# Designing a nanobody against a Rhizobium Nudix protein

The target is a Nudix hydrolase domain-containing protein from Rhizobium, possibly shown as just one domain.

Target sequence: MKDRAVCIEKSMATAQIRVAIQAIGQSHQPLVSSGITPRAGVCILLVGAHDPEIVMIERAANLRVHAGQWGLPGGRVEPGESDLQAALRELQEELGIRLLENSVIGRLDPFLTRSGFLISPFVCQSTNDQPLVPNPAEVTAVFTVRLSELLEPDRFEHFELIETRRISIKMRVNGGYVFAPTAAMLYQFREILLGRLTSVSHYEQPMFAWS

The binder is a 126-residue nanobody, numbered sequentially rather than by an antibody scheme.

Starting design: EVQLQASGGGLVQAGGSLRLSCAASGRTSGLKAMAWFRQAPGKEREFVTAIGLSRILLSYTDSVKGRFTISRDNAKNTVYLEMNSLKPEDTAVYYCATGEKIVSYSGREESDYDYWGQGTQVTVSS

The site spans several target strands, including T140 to R146, with nearby loops and the helix residue E149. All structures and outcomes here are computed, and none has been confirmed by experiment.

Each candidate is compared with the reference, the best design so far. Changed residues belong to the binder, and their contact partners to the target.

## L58A+S59T

What do alanine and threonine do in CDR2?

Prediction: L58A+S59T is strongly deleterious, leaving no reliable pose. In the reference, L58 rests on the target's P134 and pairs backbones with V142, while S59 only grazes T140 and A141. Lost hydrophobic packing is a plausible cause, though neither change is tested alone.

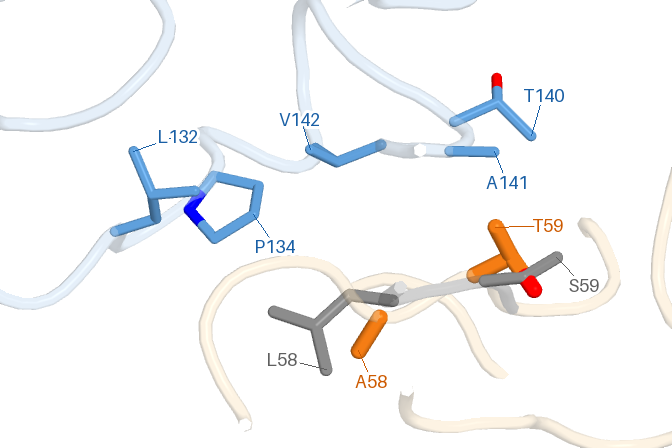
L58A+S59T, overlaid on the reference pose near P134 and V142, with old side chains gray, new ones orange and target residues blue. Here and below, any dashes link polar atoms that lie close in one sampled model; the text counts only contacts that most of the models share.

## S54H+R108Y

Do rings suit these two positions?

Prediction: With S54H+R108Y, the modelled interface deteriorates sharply, and no dependable pose emerges. S54 has a backbone hydrogen bond to the target's R146, and R108 a salt bridge with E58. Tyrosine cannot supply that charge, which may contribute.

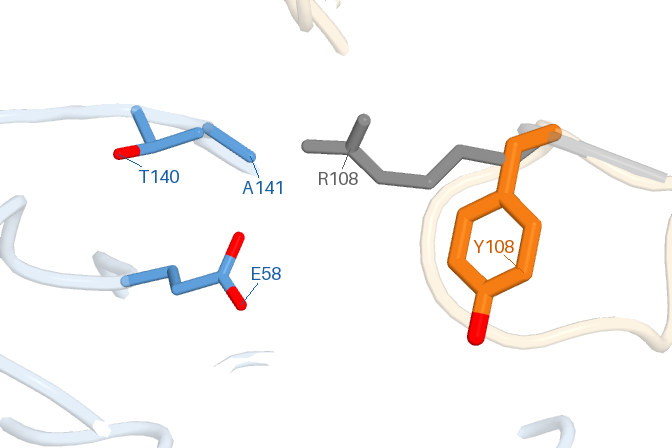
R108Y, overlaid on the reference pose near E58.

## L57Y+S104E

How does an aromatic in CDR2 combine with an acid in CDR3?

Prediction: L57Y+S104E is beneficial and becomes the reference. Y57 packs on the target's F143, as leucine does. Where S104 merely brushes N174, E104 packs against it, hydrogen-bonds to its backbone and forms a salt bridge with R155, despite the like-charged E149 nearby. The binder's Y105 also gains packing on V173 through G176. The new charge pair probably helps, but the changes share the credit.

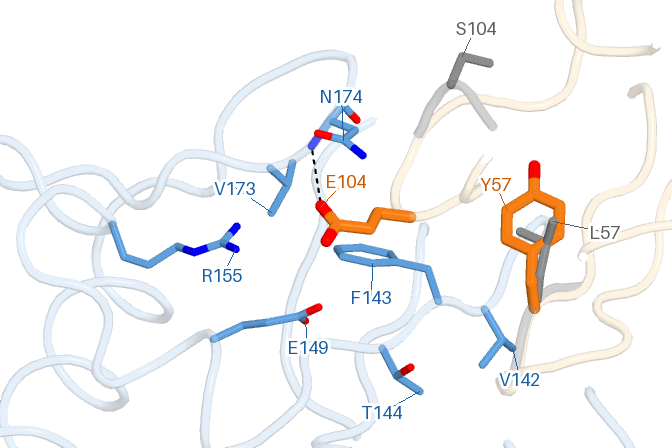
L57Y+S104E near F143, R155 and N174, with the old binder overlaid on the new pose.

## V103L+Y105N

What if position 103 grows while 105 shrinks?

Prediction: V103L+Y105N is superior by the score and is carried forward. L103 grazes the target's N174, whereas valine has no steady contact. N105 keeps tyrosine's hydrogen bonds to W70 and N174 and most of its packing, trading G176 for F143. The binder's S106 gains a backbone bond to N174, while S54 and R55 each lose a hydrogen bond. A smaller residue at 105 may let the loop settle better.

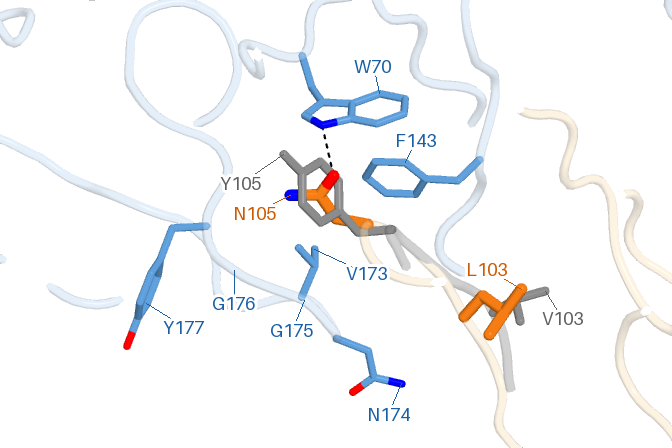
V103L+Y105N beside W70, F143 and N174.

## S54D+N105S

What comes of aspartate at 54 and serine at 105?

Prediction: The modelled interface improves with S54D+N105S, the new reference. D54 turns a faint contact with the target's R146 into a salt bridge, a likely source of the gain. S105 still packs on W70 and F143 and bonds to the G175 backbone, giving up asparagine's hydrogen bonds to W70 and N174 and its packing on V173 and G175.

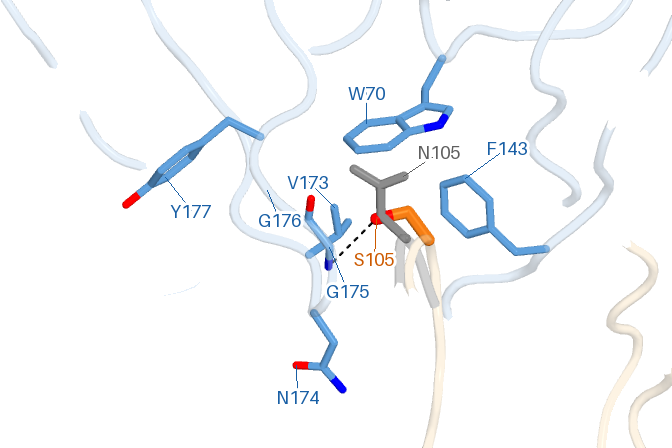
N105S beside W70, F143 and G175.

## R55D+R108K

What happens when one arginine becomes acidic and another stays basic?

Prediction: R55D+R108K is far inferior by the score, with no trustworthy pose. R55 bonds to the target's T144 backbone, lies against R146 and forms a salt bridge with E149, which aspartate would probably repel. Lysine keeps the charge that pairs R108 with E58, but its own effect is unknown.

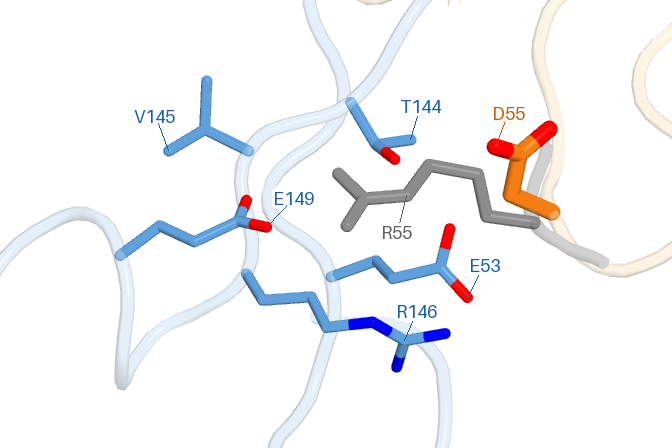
R55D, overlaid on the reference pose near T144, R146 and E149.

## I56Q+L103M

How do glutamine and methionine fit here?

Prediction: I56Q+L103M is markedly deleterious. I56 nestles against the target's V47, L132 and T144. Glutamine keeps the backbone bond to E53 but loses V47, and its polar amide may suit this greasy patch poorly. Position 103 remains peripheral, now grazing F143 instead of N174 and G175.

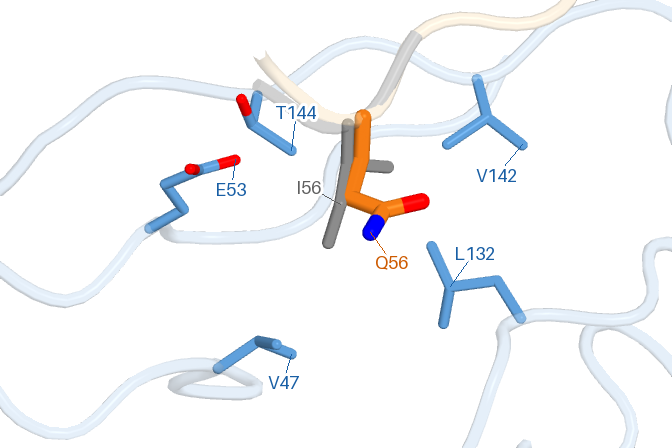
I56Q among V47, E53, L132 and T144.

## L103N+S106L

What if CDR3 carries its leucine at 106 instead?

Prediction: The modelled interface deteriorates with L103N+S106L. N103 stays marginal, while L106 adds packing on the target's W70, F143 and N174, which serine hardly reaches. However, the binder's I102 loses its backbone bond to N174, and K65 its packing on T140. The added bulk may displace the loop.

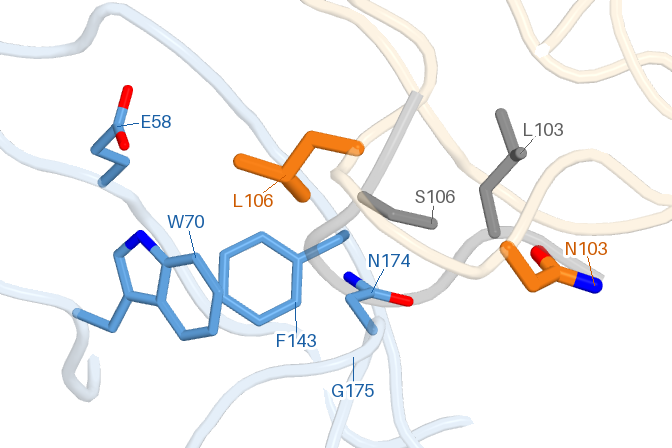
L103N+S106L near W70, F143 and N174.

## I102P+E104Q

How does CDR3 respond to a proline and a neutral amide?

Prediction: I102P+E104Q is inferior by the score. P102 preserves the backbone bond to the target's N174. Q104 gains hydrogen bonds to E149 and the T144 backbone but loses the R155 salt bridge and F143 packing, suggesting that the new bonds do not fully compensate.

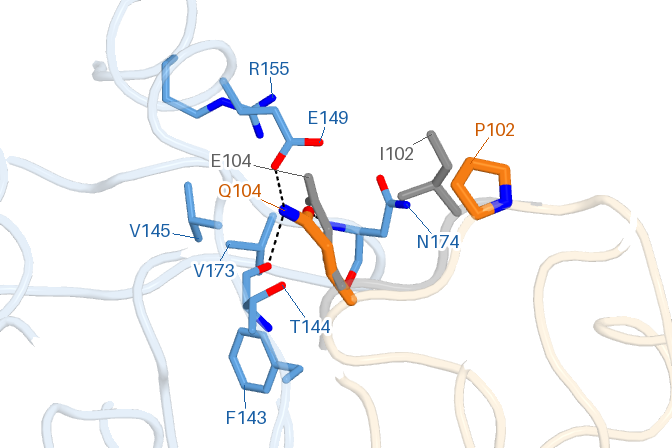
I102P+E104Q near E149, R155 and N174.

## Y57F+E104D

What do two conservative swaps do?

Prediction: Y57F+E104D is strongly deleterious. F57 still packs on the target's F143. D104 retains glutamate's packing and its bond to the N174 backbone, but not the R155 salt bridge, probably because it is one carbon shorter. Removing the tyrosine hydroxyl could also matter.

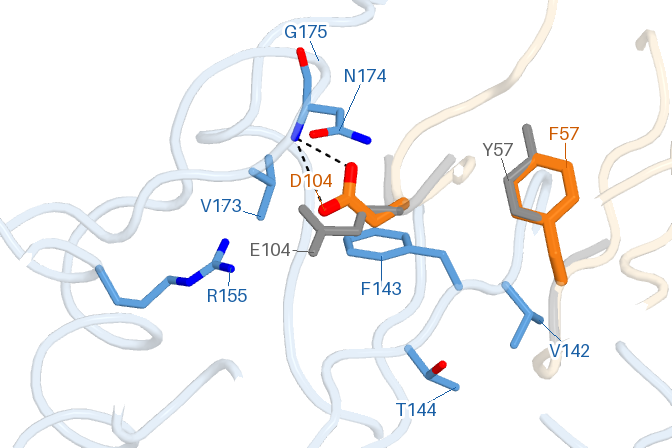
Y57F+E104D near F143, R155 and N174.

## L58M+S106G

What does added flexibility bring?

Prediction: L58M+S106G is deleterious. M58 keeps leucine's contacts with the target's P134 and V142, and G106 gains a backbone bond to N174. Elsewhere, the binder's D54 loses its salt bridge with R146. That may account for the decline, though the local contacts do not explain why it breaks.

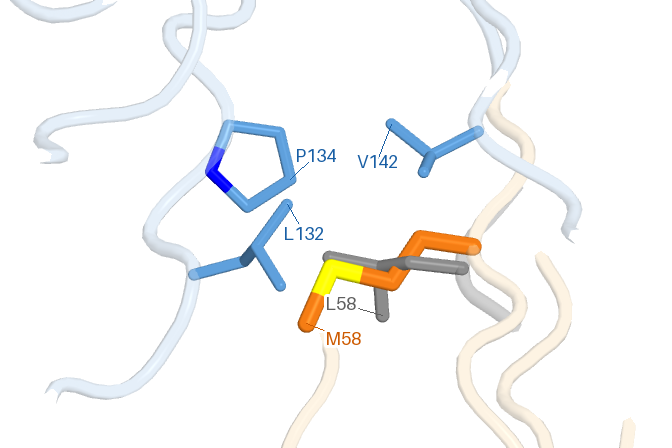
L58M beside L132, P134 and V142.

## L103V+E104N

How does restoring valine combine with asparagine next door?

Prediction: With L103V+E104N, the modelled interface deteriorates greatly. V103 only skims the target's N174. N104 packs there but loses the backbone hydrogen bond, the R155 salt bridge and contact with F143 and V173. Having neither glutamate's reach nor its charge is the likely problem.

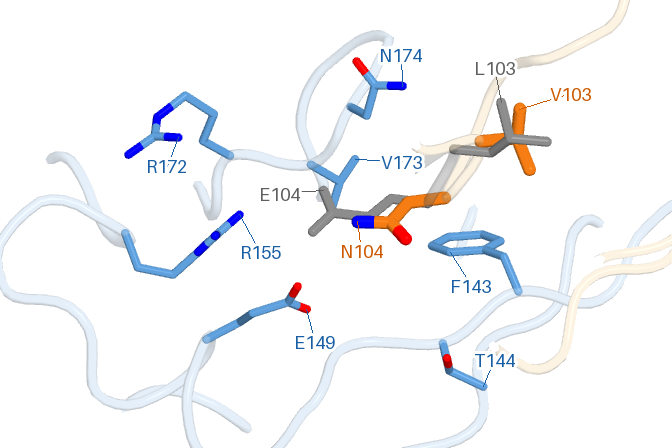
L103V+E104N near F143, R155 and N174.

## D54W+E104L

Can hydrophobic side chains stand in for two acids?

Prediction: D54W+E104L is far inferior by the score and yields no credible pose. The reference's acids pair with the target's R146 and R155. Neither replacement can form a salt bridge, so these arginines would presumably go unmatched.

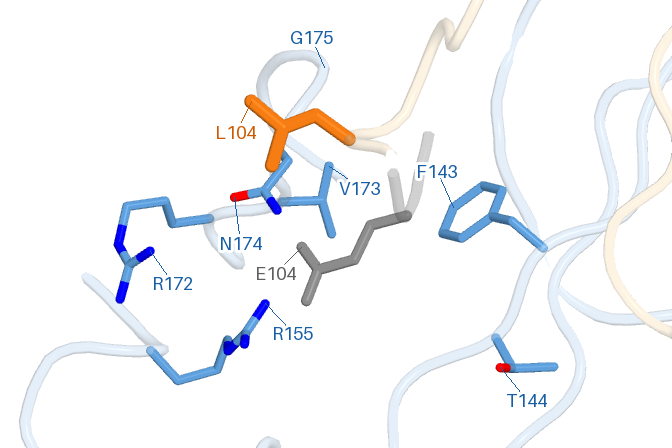
E104L, overlaid on the reference pose near F143, R155 and N174.

## R55G+S105T

What follows from glycine at 55 and threonine at 105?

Prediction: R55G+S105T is severely deleterious, and the pose becomes uncertain. Glycine removes the side chain that reaches the target's T144, R146 and E149. Threonine adds a methyl where S105 meets W70 and F143. Since larger residues hold a pose at 105, losing arginine seems the likelier cause.

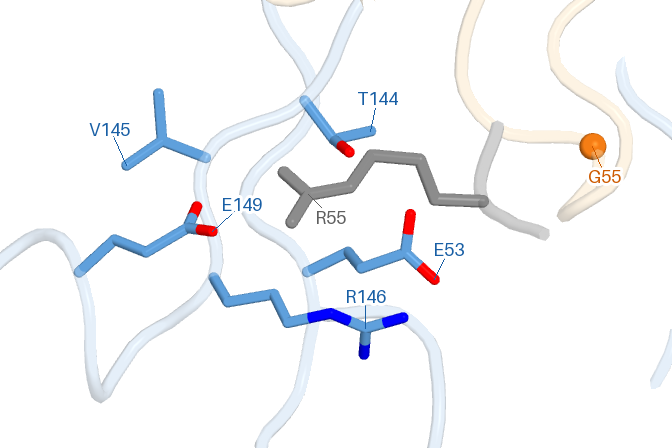
R55G, overlaid on the reference pose near T144, R146 and E149.

## Y57I+R108W

How do isoleucine and tryptophan compare with the current pair?

Prediction: The modelled interface deteriorates substantially with Y57I+R108W. I57 still packs on the target's F143. W108 finds W70 but gives up the E58 salt bridge, suggesting that aromatic packing is a poor substitute for that charge pair.

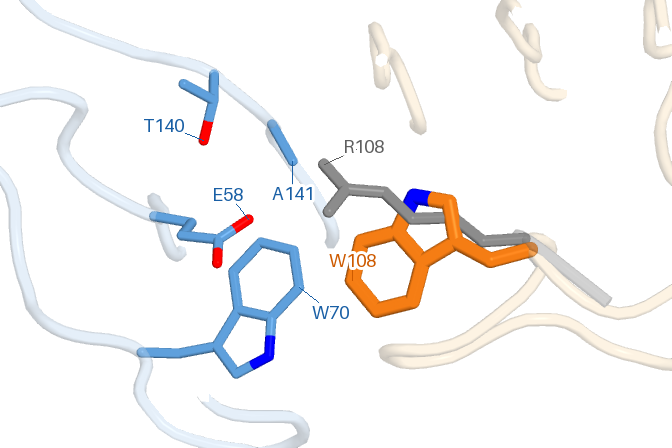
R108W near E58 and W70.

## What this target wants from a binder

The best design carries S54D+L57Y+V103L+S104E+Y105S. It is far superior to the start by the score, with a confidently modelled interface.

Final design: EVQLQASGGGLVQAGGSLRLSCAASGRTSGLKAMAWFRQAPGKEREFVTAIGLDRIYLSYTDSVKGRFTISRDNAKNTVYLEMNSLKPEDTAVYYCATGEKILESSGREESDYDYWGQGTQVTVSS

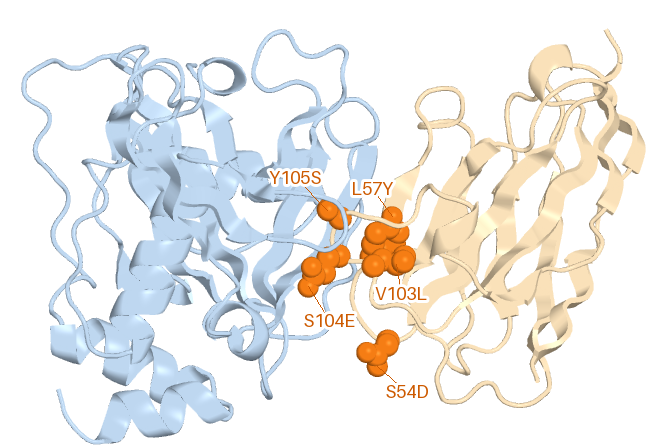
The final complex, with the target pale blue, the binder pale orange and side chains that differ from the start as orange spheres.

The predictions favor four charge pairs: binder D54 with target R146, R55 with E149, E104 with R155, and R108 with E58. Position 104 appears to need both the length and the charge of glutamate.

They also favor hydrophobic packing in CDR2, with I56 against the target's V47 and L132, Y57 on F143, and L58 on P134. Backbone bonds from L58 and framework Y60 hold the target strand at V142 and T140. In CDR3, a small polar residue at 105 suits W70 and F143, while I102 and E104 bond to N174.

The predictions discourage replacing either arginine, shortening or neutralizing E104, making 56 polar, trimming 58, and putting leucine or glycine at 106. Because every candidate combines two changes, these preferences for individual positions remain inferences.